Scientist: What is the target here, and what are we starting from?

Colleague: It's bacterial peptide deformylase, the enzyme that removes the formyl group from the start of newly made proteins. The binder is a 63-residue minibinder.

Scientist: Here are the two chains.
Target sequence: MLKIETGKDNEILRTVAPEVKTAELNEAIKLGKEMLKYIKNPKNGGVGLAAPQVGFSTRVIIVSLLKNREDDSFKTIIMINPEIIEHSENMLIDEEGCLSLPGQKGKVKRYESIKVNYIDEKKSKKTLVLSGLSARIVQHEIDHLNGILFIDYLT
Starting binder sequence: FSNLPPEVRATVRAVRSGDIAEAKRLYERIVRDPELKRRLFDQMYKDEDLRVLVFIHVVGPQF

Here is the predicted structure of the unmutated complex.
Amino acid sequence: MLKIETGKDNEILRTVAPEVKTAELNEAIKLGKEMLKYIKNPKNGGVGLAAPQVGFSTRVIIVSLLKNREDDSFKTIIMINPEIIEHSENMLIDEEGCLSLPGQKGKVKRYESIKVNYIDEKKSKKTLVLSGLSARIVQHEIDHLNGILFIDYLT
Amino acid sequence: FSNLPPEVRATVRAVRSGDIAEAKRLYERIVRDPELKRRLFDQMYKDEDLRVLVFIHVVGPQF
């Protein structure tokens, strides 16, 4: 049963997570599936989750992405070794909260759009171009992999 | 759907229609009643779009 790591000074939340190597992909996928199950339970909350938040220093995230803007259709997916390879110059300011920082929220400036590479649960290399909320969620979760919390942008 | 409490149905409709103020008002009432909360959460478990919309717009973004 997964438990959320909390606190701005929590060691694992502040550690840069190592890349998932090819030999580690099956273990990473297994963790990603447990994280996916965790986030889909409404009692647990959230629309994104990074492996450090559940006590594992590894580059696995779960993100809920807008699939169809017209009917607000979403898809929640696993990203292994996510990497932003391009981003817009334009940035948007919007409110964020974090499962690891209960009761805290604030406005964070993020790139409006990003291009992200990742490995999926079928071990396939993928690339997505994301904008708006979807881009924000991915940027927030990737920051967790680098030991960065959203409060670090607040002054 | 017809078997859901009226309060839960109204909340789902408000969320789906984008009436965020109404959705927040209804949600606040629902979460104070353990049975209504359980019924709403059962719907969110079955309906990923509803779950995501509630956590983005009604509860506030939890990433």
Where on the target does the binder sit?

Colleague: On a patch built from several pieces of the target: the end of a helix around I39 to K43, the glycine-rich stretch G45 to G48, a strand from D72 to T76, the segment E95 to L99, and a helix running from L133 to E141. The binder covers it mostly with helices 3 and 4 and its C-terminal tail. Everything we discuss is computed, not measured: the structures are modelled, and each effect comes from comparing how well a structure prediction model rates the interfaces. Whether any of these designs really binds is unknown.

Scientist: The first mutant carries R16P and F55Y. R16, in helix 1, has no steady target contact; F55, in helix 4, packs against the target's P42 and G45. Is predicted binding higher or lower after these mutations?

Colleague: Lower, so the starting sequence stays the working design. Y55 still lies against G45 and its side chain now hydrogen-bonds to the backbone of P42, so that position looks intact. Proline tends to disturb helices, so R16P may be the problem, but the pair isn't separated.

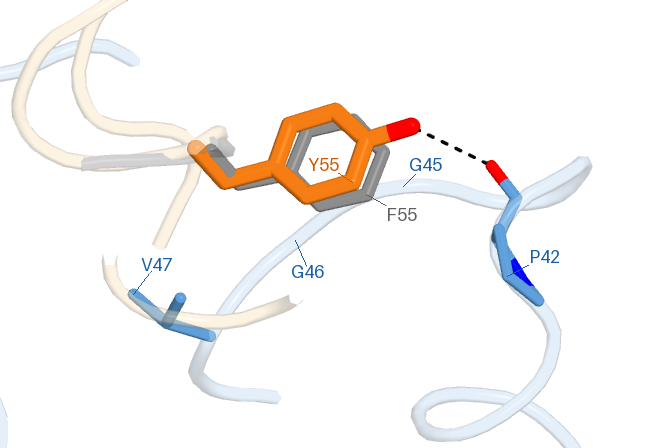
Binder mutation F55Y, with the old side chain in gray, the new one in orange and the target's P42, G45, G46 and V47 in blue. Each close-up shows one of several predicted models, with close polar atoms joined by dashes; the text goes by what most predictions agree on, which may be fewer bonds.

Scientist: Next, V15T with Q62M. V15 touches nothing on the target. Q62, in the tail, shares a backbone-to-backbone hydrogen bond with V47 and packs on L99. Does this mutant enhance predicted binding?

Colleague: Yes, it does, and it becomes the working design. M62 keeps both of Q62's contacts, and neighboring P61 now also reaches the target's E95. A nonpolar side chain probably suits L99 better than a polar amide, though V15T came along too.

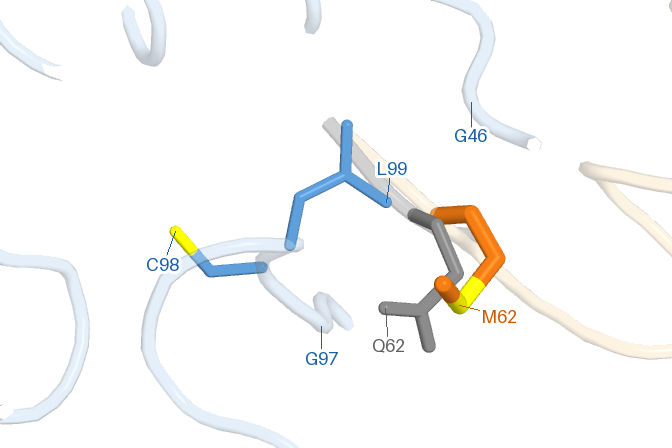
Binder mutation Q62M near the target's G46, G97, C98 and L99.

Scientist: Now R38E and E48Q. R38 makes no steady contact. E48, in helix 4, has a salt bridge to the target's K40 and hydrogen bonds to T76, both side chain and backbone. How should this mutant rank against the working design?

Colleague: Above it, by prediction, so both mutations are carried forward. Q48 gives up the salt bridge and the T76 bonds; instead it packs on K40 and hydrogen-bonds to its backbone. Y45 also gains contact with K40, and R51 with P42. On paper that is a trade, not a clear gain, so the contacts don't fully explain the result.

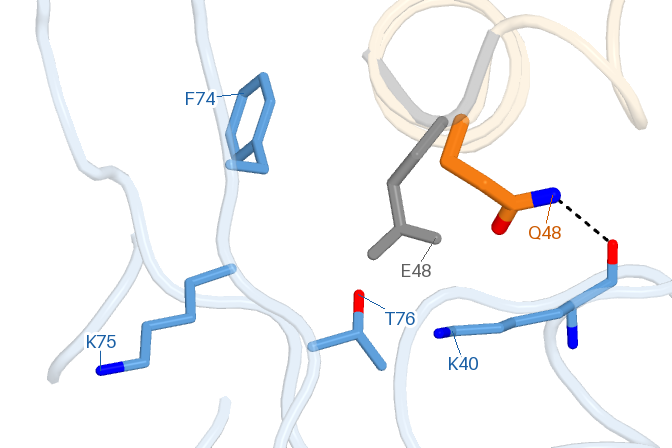
Binder mutation E48Q near the target's K40, F74, K75 and T76.

Scientist: What about E38F and Q48Y? E38 has no steady contact, while Q48 has the K40 contacts you just described. Is predicted binding higher or lower?

Colleague: Much lower; the working design stands. The model can't settle on a placement for this mutant, so there are no new contacts to read. A bulky aromatic ring may simply fit poorly where the slimmer glutamine sat, but E38F could share the blame.

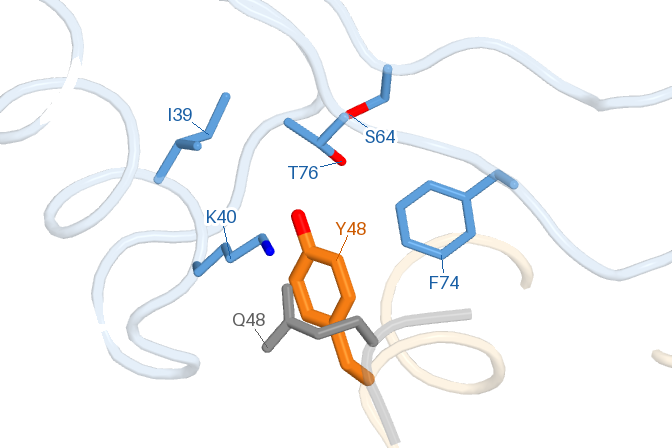
Binder mutation Q48Y near the target's I39, K40, S64, F74 and T76.

Scientist: Then R51W and F63W. R51's side chain hydrogen-bonds to the backbones of I39 and G46 and packs on K40 and P42. F63, the last residue, nestles among V47, E96, L133, R136, I137 and H140, with a backbone bond to G97. Does this mutant enhance predicted binding?

Colleague: No, it reduces it severely, and the working design is unchanged. Again the modelled placement is too uncertain to interpret. Tryptophan is larger than phenylalanine, so crowding at position 63 is plausible, but so is the loss of arginine's charge and hydrogen bonds at 51.

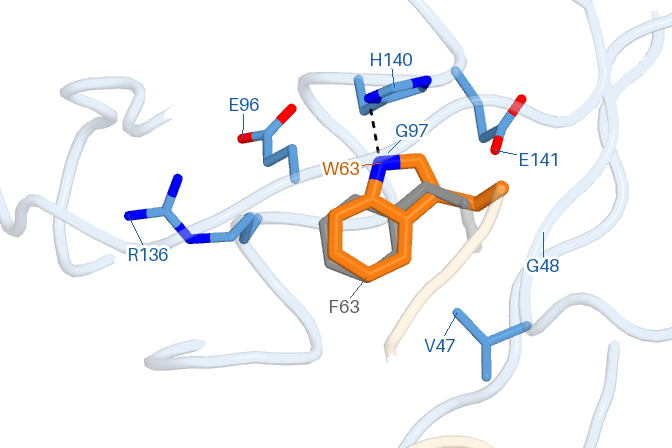
Binder mutation F63W near the target's V47, G48, E96, G97, R136, H140 and E141.

Scientist: Here's a trimming mutant: Y45A, F55L and I56V. Y45 packs on K40, N41 and P42; F55 on P42 and G45; I56 on V47 and L133. How does it rank?

Colleague: Below the working design, which stays as it is. A45 keeps only P42, L55 swaps P42 for V47, and V56 keeps only L133. R51 picks up hydrogen bonds to S64 and T76, but V52 loses V47 and S64. F55L removes an aromatic ring that had been lying on P42, which is my likeliest reason, though three changes came together.

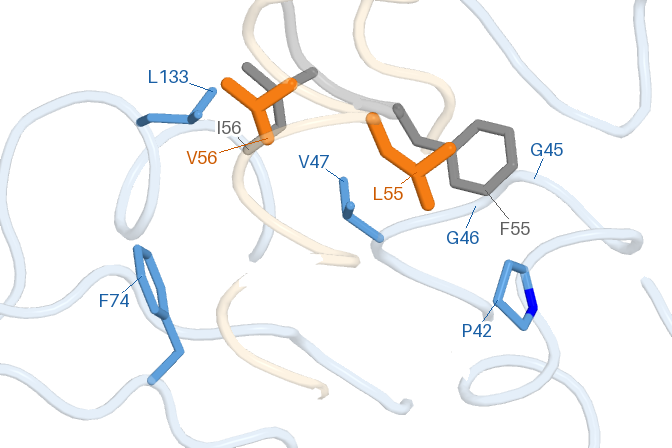
Binder mutations F55L and I56V near the target's P42, G45, G46, V47, F74 and L133.

Scientist: Consider E38R, F41Y and F63Y. E38 is still without steady contact, F41 packs on P42 and K43, and F63 has the broad set of contacts we listed. Higher or lower predicted binding?

Colleague: Lower, so nothing is carried forward. Y41 keeps both its contacts. Y63 keeps its bond to G97 and most of its neighbors but loses L133. The added hydroxyl makes that ring more polar, which may suit a partly greasy pocket less well; the three mutations aren't separated, though.

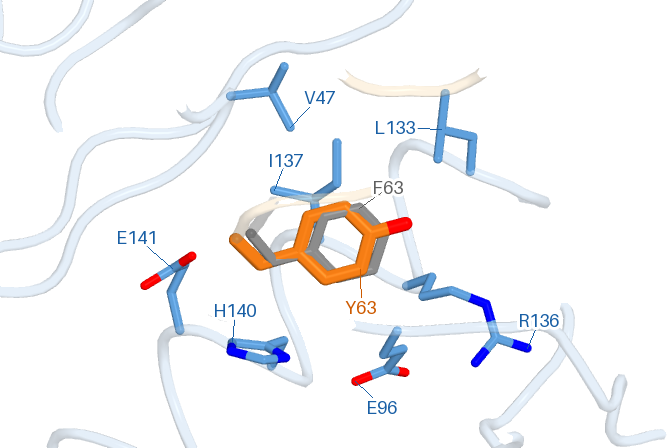
Binder mutation F63Y near the target's V47, E96, L133, R136, I137, H140 and E141.

Scientist: And E38R, F41R and P61F together? F41 still sits on P42 and K43; P61 packs on E95 and E96 and shares a backbone bond with G97. Does this mutant enhance predicted binding?

Colleague: No, it reduces it sharply, and the working design holds. The model gives no reliable placement, so the new contacts are unknown. F41R would put a positive charge near the target's K43, and repulsion there is a reasonable guess, but P61F may matter just as much.

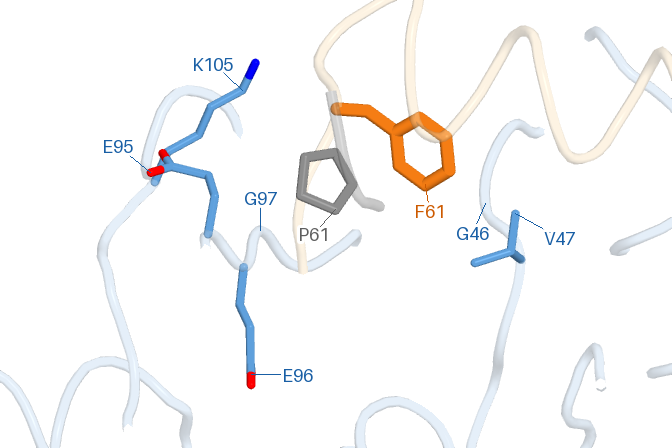
Binder mutation P61F, laid onto the earlier design's pose, near the target's G46, V47, E95, E96, G97 and K105.

Scientist: Next come I30V, E35V and H57Y, in helices 2, 3 and 4. None of the three old residues has a steady target contact. Where does the mutant rank?

Colleague: Above the working design, by prediction, so it takes over that role. V30 and V35 still touch nothing. Y57 just grazes L133, and F55 now reaches G46 as well. Those are small changes, and they don't really account for the gain or show which mutation brings it.

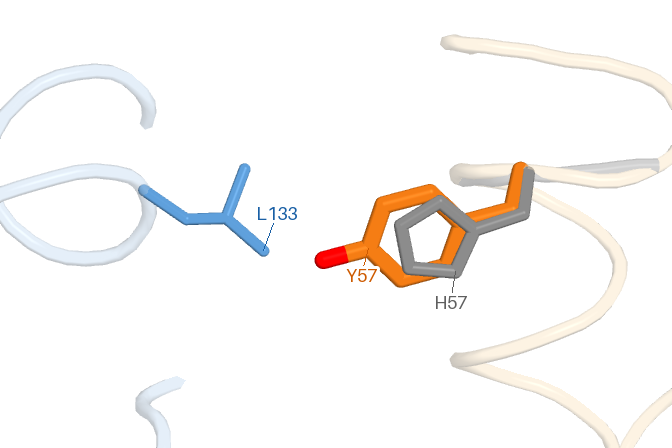
Binder mutation H57Y near the target's L133.

Scientist: Try S2H and E22R on that. Neither old residue meets the target. Is predicted binding higher or lower?

Colleague: Neither; it's essentially the same, and the working design is kept. H2 and R22 make no steady contact either, so a flat result is what one would expect.

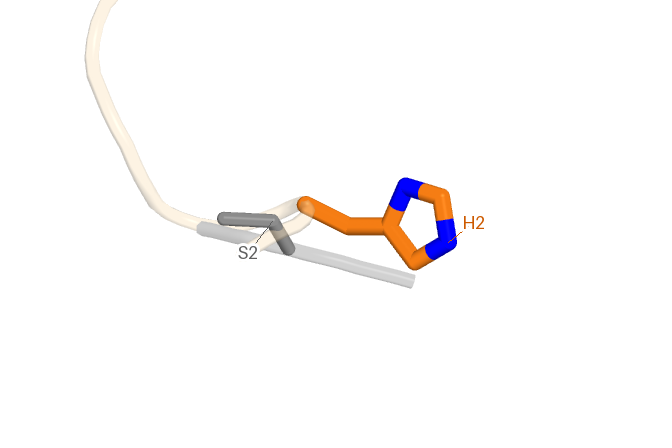
Binder mutation S2H, with no target residue close enough to be drawn.

Scientist: E22R again, now with E28A and I56V. E22 and E28 are off the interface; I56 packs on V47, F74 and L133. Does it enhance predicted binding?

Colleague: No, binding is predicted to be unaltered, so the working design remains. V56 loses F74 but holds V47 and L133. Valine is only slightly smaller than isoleucine, and this spot seems to tolerate the difference.

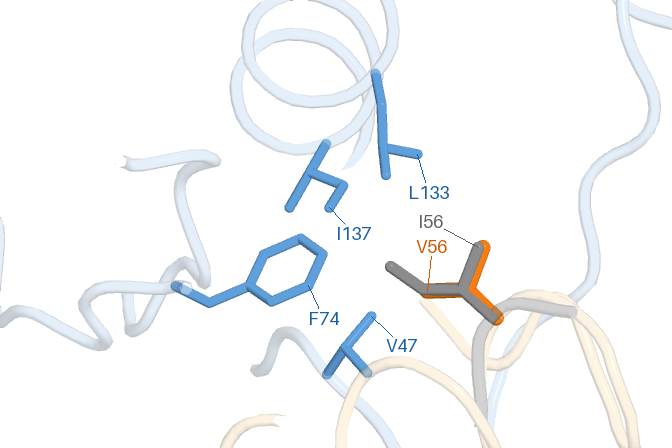
Binder mutation I56V near the target's V47, F74, L133 and I137.

Scientist: Now Q48E with G60W. Q48 packs on K40 and bonds to its backbone. G60, just after helix 4, makes a hydrogen bond to K105 through its own backbone. How does this rank?

Colleague: Far below the working design, which stays. E48 regains the salt bridge to K40 and the T76 bonds, yet that doesn't rescue the prediction. W60 packs on K105 but loses the backbone bond, and R51 and I56 drop contacts with P42 and F74. The bulk of tryptophan in place of glycine is the likelier cause, though it isn't tested alone.

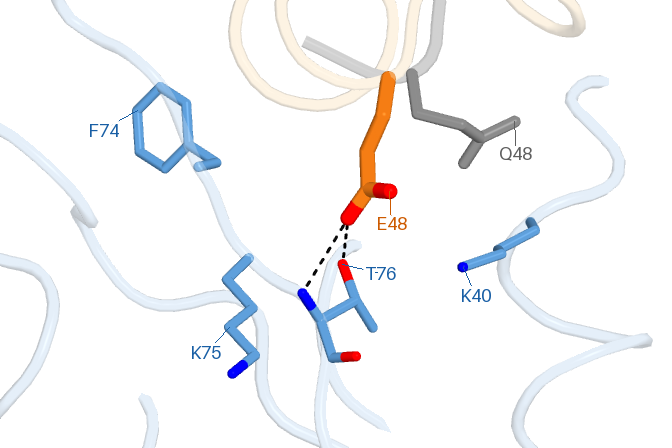
Binder mutation Q48E near the target's K40, F74, K75 and T76.

Scientist: Next is D49N, R51V and F55K. D49 packs on S73 and its side chain bonds to the backbone of F74. R51 has its bonds to the I39 and G46 backbones, plus K40 and P42. F55 packs on P42, G45 and G46. Higher or lower?

Colleague: Much lower, by prediction, and the working design is untouched. N49 only packs on F74, and V51 only on P42. K55 gains hydrogen bonds to the backbones of I39, N44 and G46, but loses its packing on P42. Valine's side chain can't hydrogen-bond as arginine's does, a likely contributor among three changes.

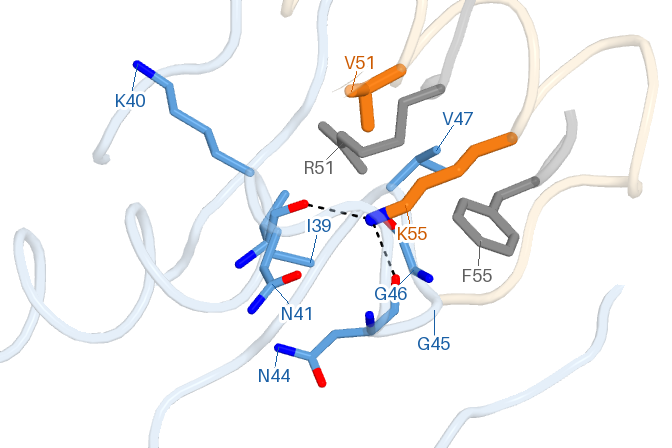
Binder mutations F55K and R51V near the target's I39, K40, N41, N44, G45, G46 and V47.

Scientist: F55Y comes back, this time with Y45E. Y45 packs on K40, N41 and P42; F55 on P42, G45 and G46. Does the mutant enhance predicted binding?

Colleague: No, binding is predicted to be unaltered, and the working design is kept. E45 holds only P42, while Y55 keeps all its packing and adds a side-chain bond to the backbone of P42. Tyrosine retains the aromatic ring, which probably helps it stand in for phenylalanine.

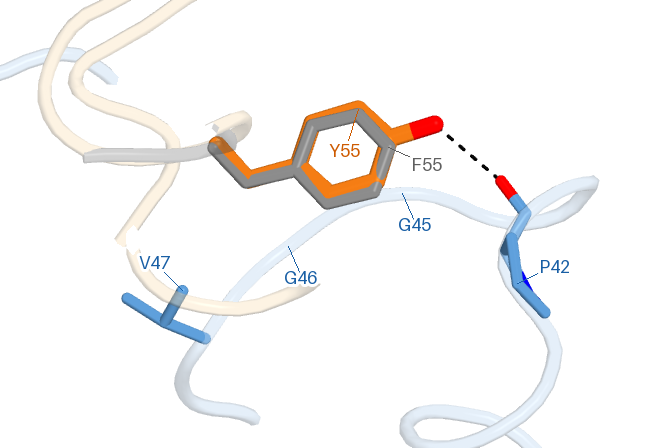
Binder mutation F55Y near the target's P42, G45, G46 and V47.

Scientist: What about a gentler change at 51: R51K, with G60F? R51 has the contacts we just covered, and G60 its backbone bond to K105. How does the mutant rank?

Colleague: Below the working design, which carries on. K51 still bonds to the backbone of I39 and packs on P42, but loses G46 and K40. F60 packs on G97 and K105 without the backbone bond. Lysine keeps the charge but has fewer hydrogen-bonding groups than arginine, which may explain part of the drop; G60F may explain the rest.

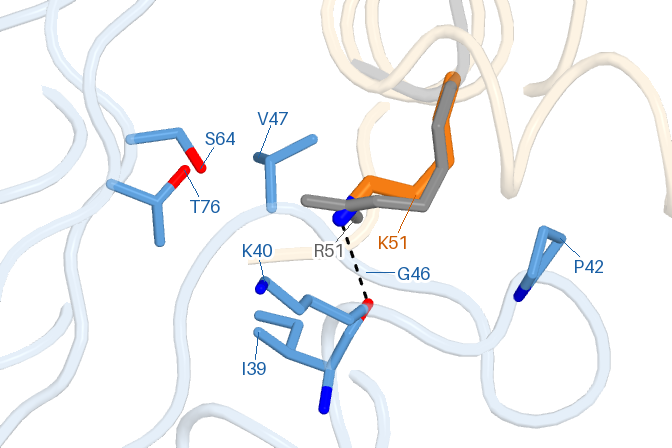
Binder mutation R51K near the target's I39, K40, P42, G46, V47, S64 and T76.

Scientist: Then R16V and R51F. In this working design, R16's side chain bonds to the backbone of D71. R51 is as before. Higher or lower predicted binding?

Colleague: Much lower, so the working design stays. V16 touches nothing. F51 packs on K40, P42 and G45 but makes no hydrogen bonds, and Q48 leaves K40 for T76. Both mutations replace a charged, hydrogen-bonding side chain with a nonpolar one, and that is the probable cost.

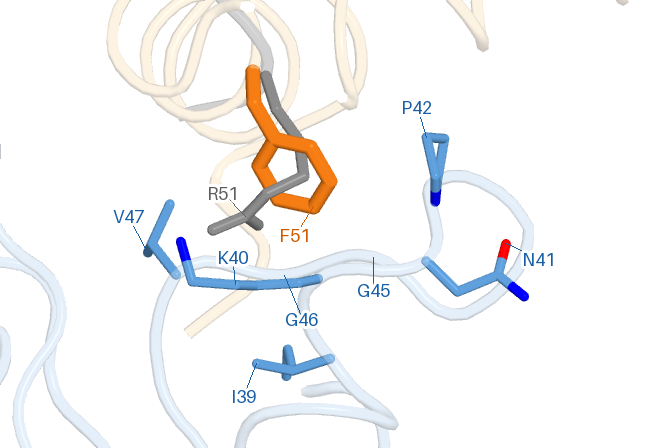
Binder mutation R51F near the target's I39, K40, N41, P42, G45, G46 and V47.

Scientist: Q48E again, now with I56L. Q48 has its K40 contacts, and I56 packs on V47, F74 and L133. Does this enhance predicted binding?

Colleague: No, it reduces it, and the working design holds. E48 again forms the salt bridge to K40 and the T76 bonds, and L56 keeps all three neighbors. Y45 loses N41 and R51 loses P42, but overall the contacts don't explain the drop.

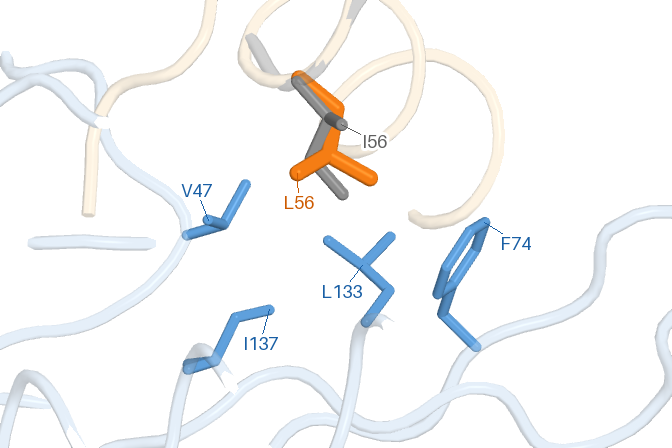
Binder mutation I56L near the target's V47, F74, L133 and I137.

Scientist: And F55L, V59M and M62K? F55 packs on P42, G45 and G46; V59 makes a backbone hydrogen bond to K105; M62 shares a backbone-to-backbone bond with V47. Where does this rank?

Colleague: Far below the working design, by prediction, so that design is kept. L55 loses P42 and G46 and gains V47, M59 loses its bond to K105, and K62 keeps V47 while packing on L99. Losing the aromatic ring at 55 is a likely part of it, but the three mutations can't be told apart.

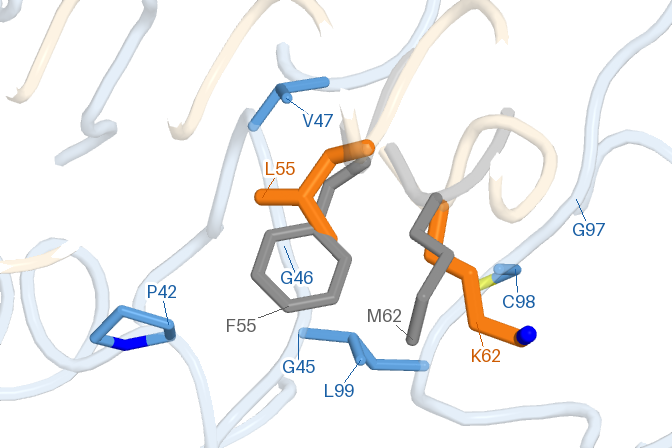
Binder mutations M62K and F55L near the target's P42, G45, G46, V47, G97, C98 and L99.

Scientist: So which design is the overall best?

Colleague: The one that arrived with I30V, E35V and H57Y. It also carries V15T, Q62M, R38E and E48Q, and its predicted binding is far better than the starting design's.
Best design sequence: FSNLPPEVRATVRATRSGDIAEAKRLYERVVRDPVLKERLFDQMYKDQDLRVLVFIYVVGPMF

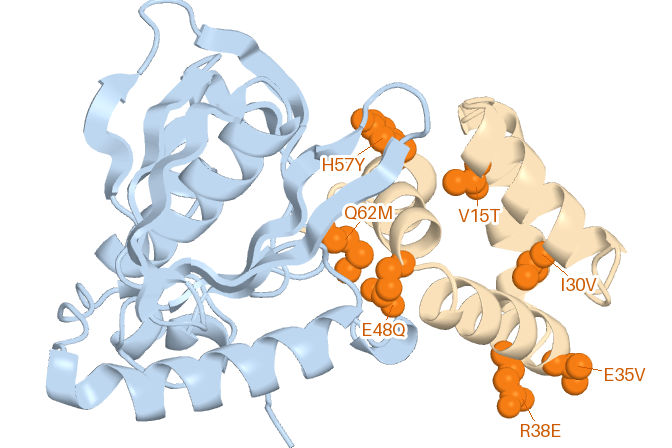
The whole final complex, with the target in pale blue, the binder in pale orange and the side chains that differ from the start as orange spheres.

Scientist: What does this target want from a binder?

Colleague: The predictions favor an arginine at 51, reaching the backbones of I39 and G46. Tryptophan, valine, phenylalanine and even lysine all coincide with losses there, though always alongside other mutations. Position 55 wants an aromatic ring over P42 and the nearby glycines: tyrosine can serve, while the mutants with leucine or lysine do worse. At 63, phenylalanine fills the pocket by L133 and I137, and mutants with tryptophan or tyrosine there fall behind.

Scientist: And the rest?

Colleague: Position 56 wants a branched, greasy residue; valine passes for isoleucine, while leucine appears only in a weaker pair. At 48, glutamine beside K40 looks preferable to glutamate, despite the lost salt bridge, but no mutant isolates it. Keep glycine at 60, since both bulky aromatics there go with losses. Avoid a positive charge at 41, near K43, and be wary of changing P61 or D49; each of those rests on a single combined mutant. Position 45 looks more forgiving, as glutamate is tolerated there alongside F55Y. Finally, residues away from the interface can still matter: some of the gains arrive with mutations that touch the target little or not at all, for reasons the contacts don't show.